# Reading an antibody interface on cold shock protein CspA

A tryptophan stands out on the strands of cold shock protein CspA from Rhodobacterales, beside a tyrosine and two phenylalanines. This aromatic patch and its charged rim form the site for an antibody Fv. All structures and binding effects here are computed, not measured.

Target sequence: MPSGTVKWFNTTKGYGFIEPDEGGKDVFVHISQVERSGLTGLSDNMKVGYELTEGRDGRQMAGDIRPL

Starting design: VH: QVQLVQSGSEVKKPGASVTVSCKASGYTFTDYFIHWVRQAPGQGLEWIGWINPEYNVANYGQKFEDRVSMTRETSISTAYMELRSLRSDDTAVYYCLTTTQASSDYLAYWGQGTLVTVSS VL: DIQMTQSPSTLSASVGDRVTITCRASQTVNSYLAWYQQKPGKAPNILIYKASNLYNGVPARFSGGGSGTEFTLTISGLQPDDFATYYCQQDKSGRLTFGQGTKVEIK

The predicted pose of the binder on its target:
Amino acid sequence: MPSGTVKWFNTTKGYGFIEPDEGGKDVFVHISQVERSGLTGLSDNMKVGYELTEGRDGRQMAGDIRPL
Amino acid sequence: QVQLVQSGSEVKKPGASVTVSCKASGYTFTDYFIHWVRQAPGQGLEWIGWINPEYNVANYGQKFEDRVSMTRETSISTAYMELRSLRSDDTAVYYCLTTTQASSDYLAYWGQGTLVTVSS
Amino acid sequence: DIQMTQSPSTLSASVGDRVTITCRASQTVNSYLAWYQQKPGKAPNILIYKASNLYNGVPARFSGGGSGTEFTLTISGLQPDDFATYYCQQDKSGRLTFGQGTKVEIK
């Protein structure tokens, strides 16, 4: 299961990025996925588990986000 | 080989707008952020903002929030920065820059720079 | 925004010297700190990323240290090619900021 650290999340703009624990490029997270995960936002430096999901254009983003 | 090629120099009057283009090659354009940075004569580096071309989302420096727009056209691998309501202190070299390293946002590849001169 | 303050602003040194440049952040940036070198009339080149990692092709005489709010760039055995201006840059907040620069000049 992928995990990482929230690098930053901007609640007003509705997105942020997670730095993966395994390395690789930062993972985009949209507030819609945060809300579907039962959260109102993400905090900087927060440890999270997540699943990679695809948007309608095939780009990956974080979904099913869980605080660790 | 990663390359960022910017549009040519511009001379503008106060109150006008300028758009600088940045054409990327040698990597997958949508995978990485494009940042914009400027350097006024004799001064340090000042971050203007970034665009993520995959998601078409942007984040701007506080100083520029009301005056800048960053866009891109993925079919031609080109990013654009528009700066509006120009003032003489906007005179600077404007750079586009990116990273193609997967693990962090550090600015490994820089365009050649575009001089924008704002004068009455 | 996170303020980045470099010291010294100007440094005079001789070939072979060990020089150290300090960068301080107004709040923690963890290890999201990079160092750049800039020659006159040219775009900057990255030296160090994530505080201490040497970018590919950068000479081993360059090293980075620190975390949180206090960081250093060290050049061990200064070479003629190293007379340039150096900048630190943070990327903790998704809103990048640079230090004001440190000019390393020949003594």

Numbering is sequential along each chain. Binder residues carry VH or VL, and unprefixed residues belong to the target. At the start, VH covers W8, Y15, F17 and F28, while VL meets K7, E19 and N45. Each design is compared with the best so far, called the working design.

## The charged rim

VH E54 forms a salt bridge with target K25, while VH Y106 has no lasting contact. Do VH E54→D and VH Y106→F together weaken or strengthen binding?

They weaken predicted binding, and no reliable pose emerges. Aspartate has a shorter reach and phenylalanine lacks a hydroxyl, but neither loss can be singled out.

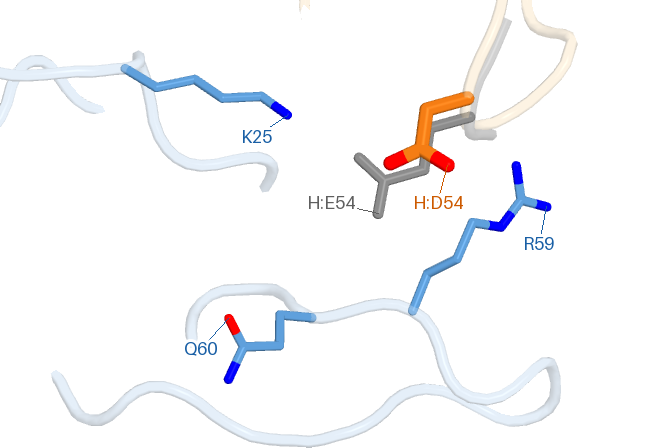
VH E54→D near target K25, R59 and Q60, with the old side chain gray, the new one orange and target residues blue. These views use one predicted model apiece and draw its polar contacts as dashes; a bond that most other predictions lack is treated as absent in the text.

VL N30 hydrogen-bonds to target N45. If VL N30→R and VH E54→D, at the partner of K25, were the only differences from the working design, would binding remain the same?

Yes, the prediction is about the same. VH D54 now pairs with R59, and VL R30 with E19. The new salt bridges may simply offset the lost contacts. The starting design stays.

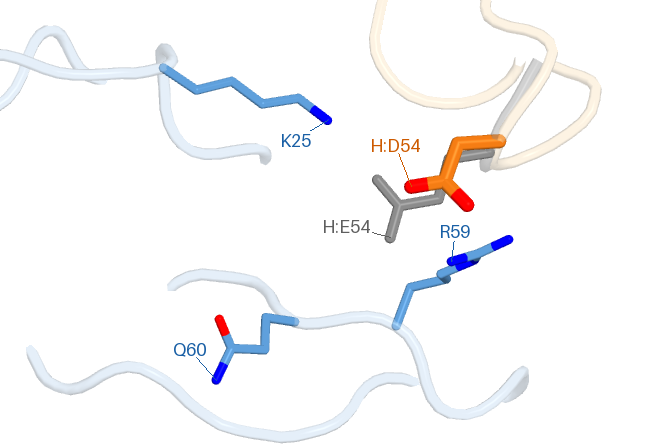
VH E54→D with target K25, R59 and Q60.

VH V57 rests on Y15, VH A102 lies against G24 and K25 with a backbone hydrogen bond to the latter, VH S104 has no steady partner, and VL N30 bonds to N45. In what direction, if any, would VH V57→I, VH A102→N, VH S104→R and VL N30→R move binding?

Upward, in the prediction, making this the working design. The larger VH I57 reaches both Y15 and F28. VH N102 sits against G24, VH R104 grazes E22, and VL R30 brushes T5, E19 and N45. VH D105 loses its salt bridge to K7. Fuller coverage of the aromatics may help, though the four mutations share the credit.

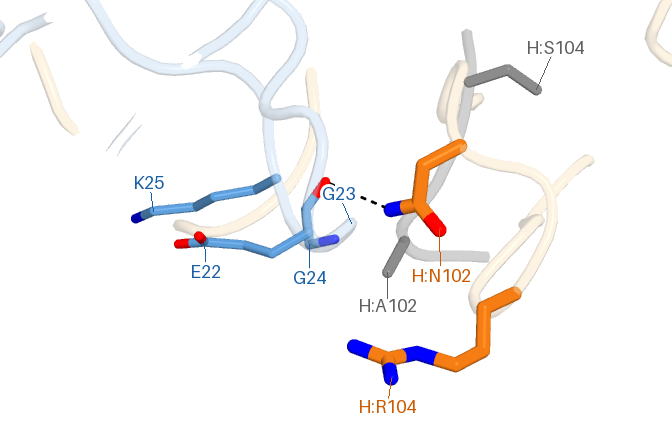
VH A102→N and VH S104→R by target E22, G23, G24 and K25, with the old binder laid onto the new pose.

## The aromatic patch and its edges

VH F33 lies against F17, and VL S93 just reaches W8. How would VH F33→L with VL S93→Y change engagement with the target?

Predicted engagement falls sharply, leaving no dependable pose. Leucine may fit F17 less well than a flat ring does, or tyrosine may crowd W8.

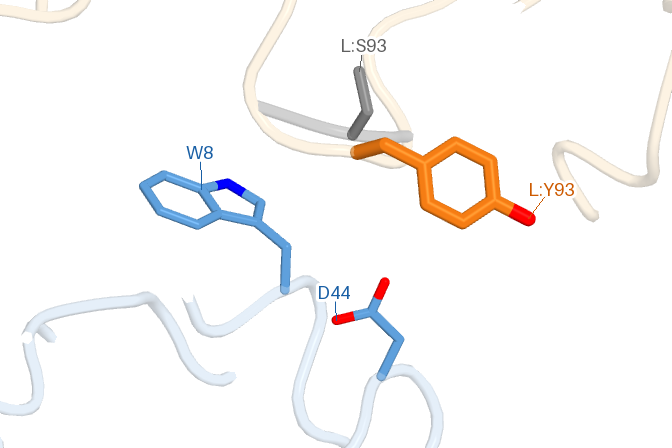
VL S93→Y near target W8 and D44.

VH N52 lightly touches F17, as VH R104 does E22. How does a design with VH N52→M and VH R104→Q fare?

It fares about equally in the model and is not kept. VH M52 spreads across Y15, F17 and F28, while VH Q104 finds no steady partner. VH E54 gains contact with R59, but VH Y55 loses its backbone hydrogen bond there. Gains and losses plausibly cancel.

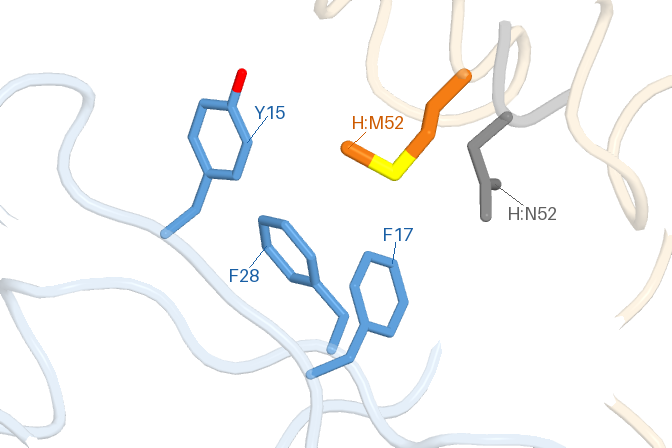
VH N52→M with target Y15, F17 and F28.

VH I57 covers Y15 and F28, VL K50 pairs with E19, and VL S93 skims W8. VL K92 forms a salt bridge with D44 and hydrogen bonds with N45 and the K7 backbone. Do VH I57→L, VL K50→R, VL K92→Y and VL S93→T weaken or strengthen binding?

They greatly weaken predicted binding, and the pose becomes uncertain. Removing the well-connected VL K92 is a natural suspect, since tyrosine cannot replace its charge, but the other three mutations may contribute.

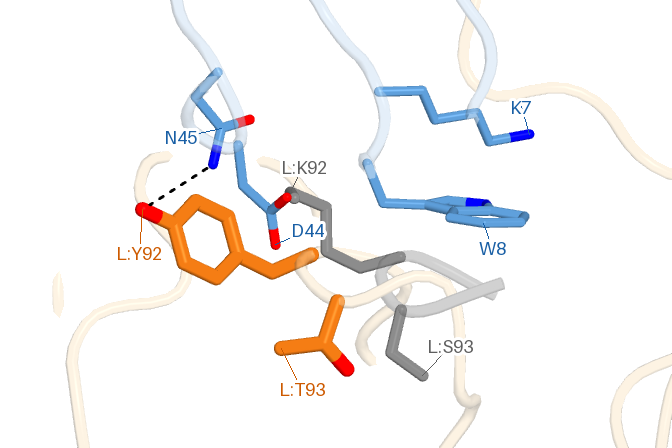
VL K92→Y and VL S93→T near target K7, W8, D44 and N45.

## Around K7 and K25

VH D31 forms a salt bridge with K25, and VL R30 brushes T5, E19 and N45. With only VH D31→G and VL R30→L changed, would binding hold steady?

No, it is predicted to decrease. VH G31 only grazes K25, and VL L30 only N45. Each mutation removes a charge near an opposite one on the target, which probably costs some attraction.

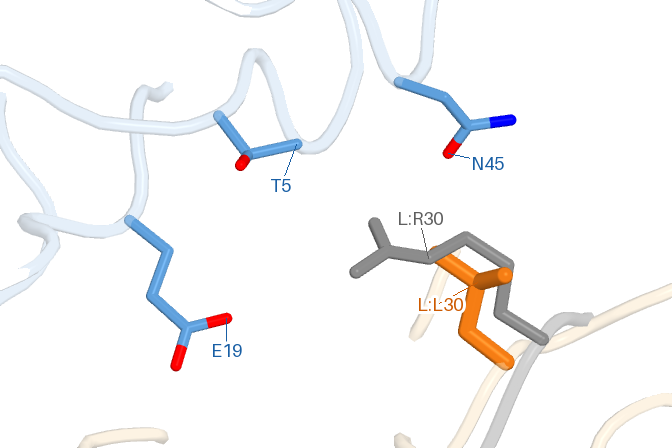
VL R30→L with target T5, E19 and N45.

VH Q101 rests against K7. Which way, if at all, would VH Q101→R move binding?

Steeply downward, by prediction, with no trustworthy pose. This mutation acts alone, so arginine suits this position poorly in the present working design. Its positive charge may be unwelcome so close to K7.

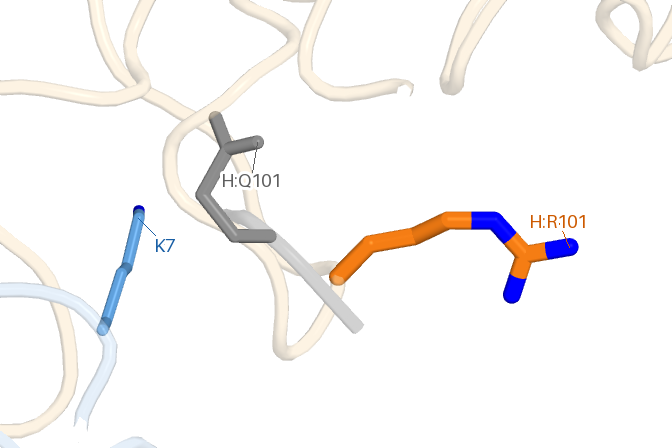
VH Q101→R near target K7, with the variant laid onto the earlier design's pose.

VH N52 makes slight contact with F17, while VL Y32 leans on K7 and hydrogen-bonds to E19. What would VH N52→L and VL Y32→F do to engagement?

They strengthen modelled engagement, and both are carried forward. VH L52 settles against F17, and VL F32 lies against K7 and E19 without the hydrogen bond. VH Q101 also gains a backbone hydrogen bond with D26. A nonpolar side chain plausibly suits F17 better than an amide, although methionine there brought no net gain in its own pairing.

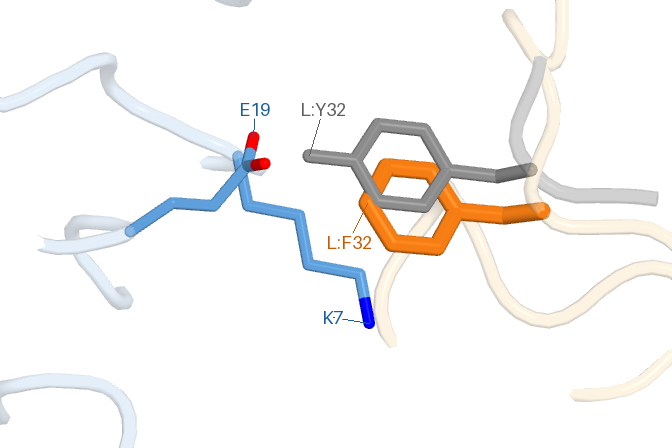
VL Y32→F with target K7 and E19.

VH E54 pairs with K25, VH Q101 sits against D26 and bonds to its backbone, VL R30 now pairs with E19, and VL G94 grazes W8. How does a design carrying VH E54→D, VH Q101→R, VL R30→Y and VL G94→P compare?

It fares far worse in the prediction, with no credible pose. Two salt bridges are put at risk, and proline restricts a backbone that glycine leaves flexible. The damage cannot be assigned to one mutation.

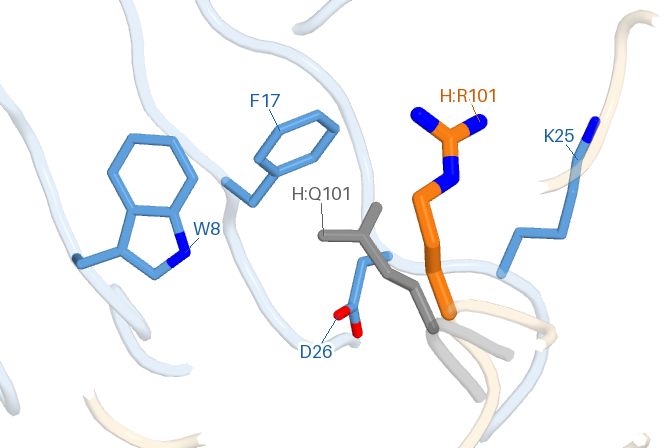
VH Q101→R near target W8, F17, K25 and D26.

## The E22 to D26 loop and its neighbours

VH L52 lies on F17, and VH R104 skims E22 and G23. Is binding weakened or strengthened by VH L52→T with VH R104→N?

It is weakened in the model. VH T52 has no lasting contact, and VH N104 just reaches G24. VH Q101 loses its bond to D26, although VL K50 gains a salt bridge with E19. The shorter side chains probably leave F17 and the loop less well covered.

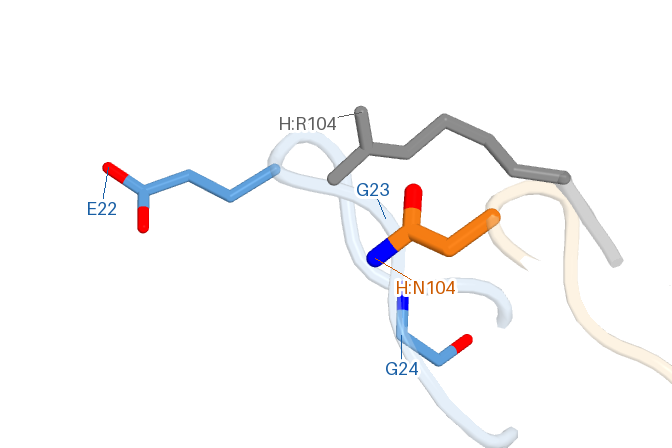
VH R104→N with target E22, G23 and G24.

VH S103 makes only glancing contact with G24 and D26. If VH S103→Y were the sole difference, would binding stay the same?

No, predicted binding increases, and this becomes the working design. VH Y103 hydrogen-bonds to K7, apparently spanning a gap too wide for serine. VH R104 gains a hydrogen bond to the E22 backbone, VL R30 settles on T5, and VL K50 pairs with E19. The improvement comes despite losing the salt bridge from VH D31 to K25 and the backbone bond from VH Y55 to R59.

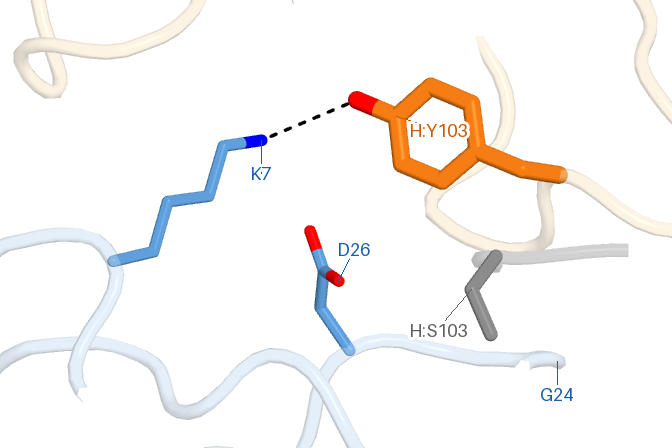
VH S103→Y with target K7, G24 and D26, with the old binder laid onto the new pose.

VH Y103 bonds to K7, while VH R104 bonds to the E22 backbone and lies against G24. In which direction, if any, would VH Y103→F and VH R104→K shift binding?

Far downward, as computed. Neither new residue holds a steady contact, and VH Q101 loses its bond to D26, though VH D31 regains K25. Ring and charge are both preserved, which suggests that the tyrosine hydroxyl, arginine's broad hydrogen-bonding tip, or both are what matter.

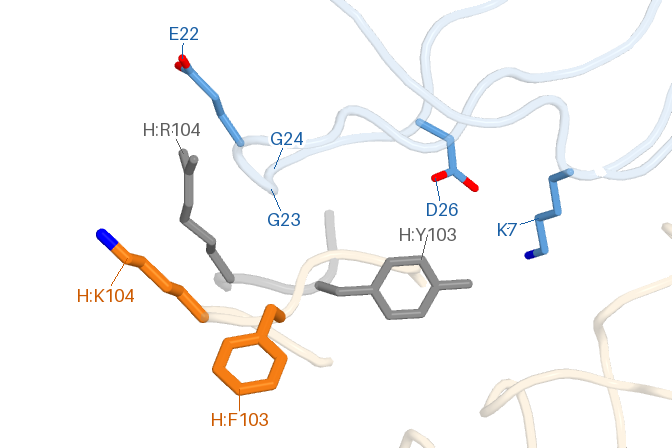
VH Y103→F and VH R104→K with target K7, E22, G23, G24 and D26.

VH N102 lies against G24 and K25, next to where VH R104 holds E22 and G24. How would VH N102→Y with VH R104→T alter engagement?

Predicted engagement drops heavily. VH Y102 merely brushes G24, K25 and D26, and VH T104 has no steady partner. The bonds from VH Q101 to D26 and VH Y103 to K7 disappear, as does VL R30's packing against T5. Added bulk at one position or lost reach at the other may unseat the binder's loop.

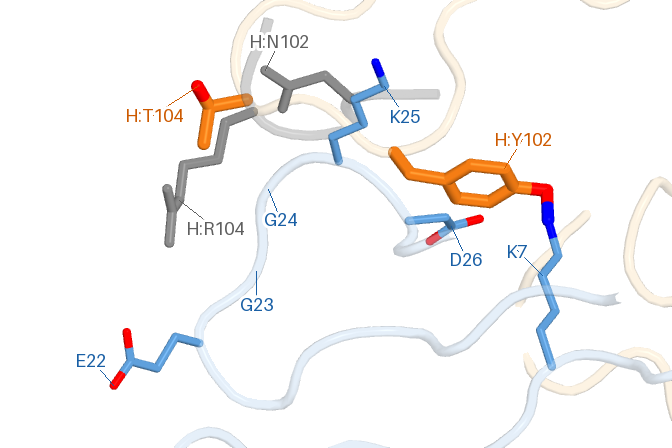
VH N102→Y and VH R104→T with target K7 and the loop from E22 to D26.

VL K50 forms a salt bridge with E19, and VL S93 lightly touches W8. How does the design with VL K50→R and VL S93→V fare?

Much worse, the model predicts. VL R50 keeps the salt bridge and VL V93 grazes W8 and D44, so the local contacts do not explain the drop. Farther away, VH D31 regains K25, but VH Q101, VH N102 and VH R104 each lose a contact with the target loop, suggesting a shifted pose.

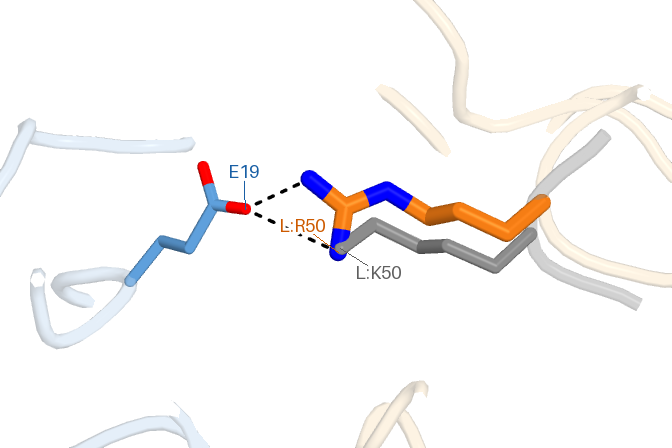
VL K50→R with target E19.

VH N56 has no lasting contact, and VH Q101 shares a backbone hydrogen bond with D26. Do VH N56→D and VH Q101→R weaken or strengthen binding?

They strengthen predicted binding, and both are kept. VH D56 just reaches R59. VH R101 lies along F17, K25 and D26, keeping the backbone bond and adding another hydrogen bond to the D26 backbone, despite the like charge of K25 nearby. VH Y103 gains a backbone bond with G24, while VH W50 loses Y15.

The same arginine appeared in two designs that ranked far worse, both without VH Y103. The reshaped loop may now give it a place to sit, although the contribution of VH D56 is not isolated.

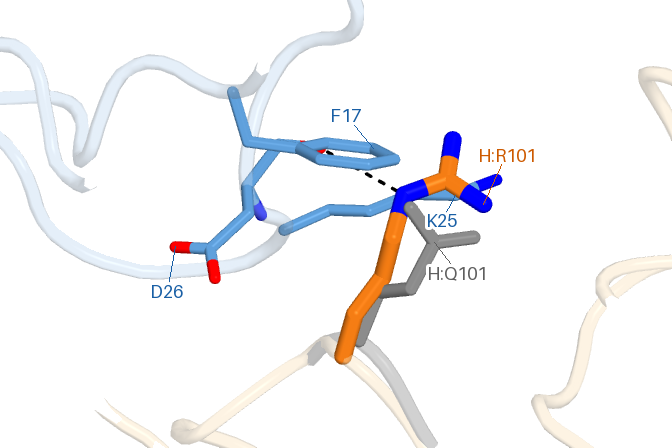
VH Q101→R with target F17, K25 and D26.

## The whole interface

This last design is the best overall, with a confidently modelled interface and far better predicted binding than the start. It carries VH N52→L, VH N56→D, VH V57→I, VH Q101→R, VH A102→N, VH S103→Y, VH S104→R, VL N30→R and VL Y32→F.

Final design: VH: QVQLVQSGSEVKKPGASVTVSCKASGYTFTDYFIHWVRQAPGQGLEWIGWILPEYDIANYGQKFEDRVSMTRETSISTAYMELRSLRSDDTAVYYCLTTTRNYRDYLAYWGQGTLVTVSS VL: DIQMTQSPSTLSASVGDRVTITCRASQTVRSFLAWYQQKPGKAPNILIYKASNLYNGVPARFSGGGSGTEFTLTISGLQPDDFATYYCQQDKSGRLTFGQGTKVEIK

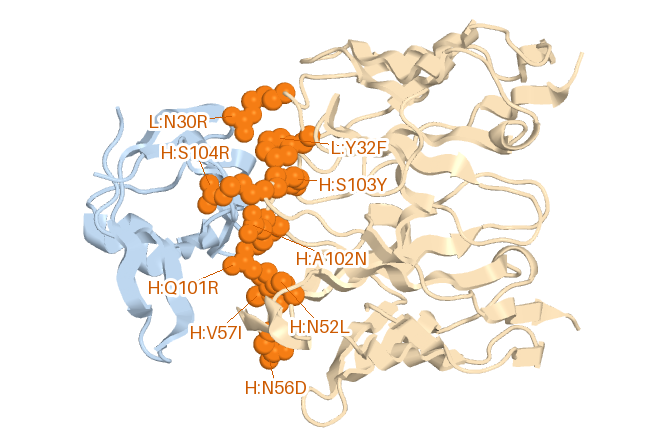
The whole final complex, with the target pale blue, the binder pale orange and side chains that differ from the start as orange spheres.

On the aromatic patch, the predictions favor rings and sizeable nonpolar side chains: VH W50 on W8, VH F33 and VH L52 on F17, VH I57 on Y15, and VH Y55 on F28 and R59.

Along the E22 to D26 loop, they favor hydrogen bonds to the target backbone. VH R104 supplies these, a compact VH N102 lies against the loop, and VH Y103 also reaches K7. VH R101 is favored only in the design that also has VH Y103 and VH D56.

At the rim, they favor positive VL R30 and VL K50 beside E19, a ring at VL 32 against K7, and VL K92 bonding to N45 and the K7 backbone.

The predictions discourage shortening VH L52, replacing VH R104, removing the hydroxyl of VH Y103, and enlarging VL S93 or VL G94 beside W8. Each of these warnings comes from combined mutations, so none identifies a sole cause.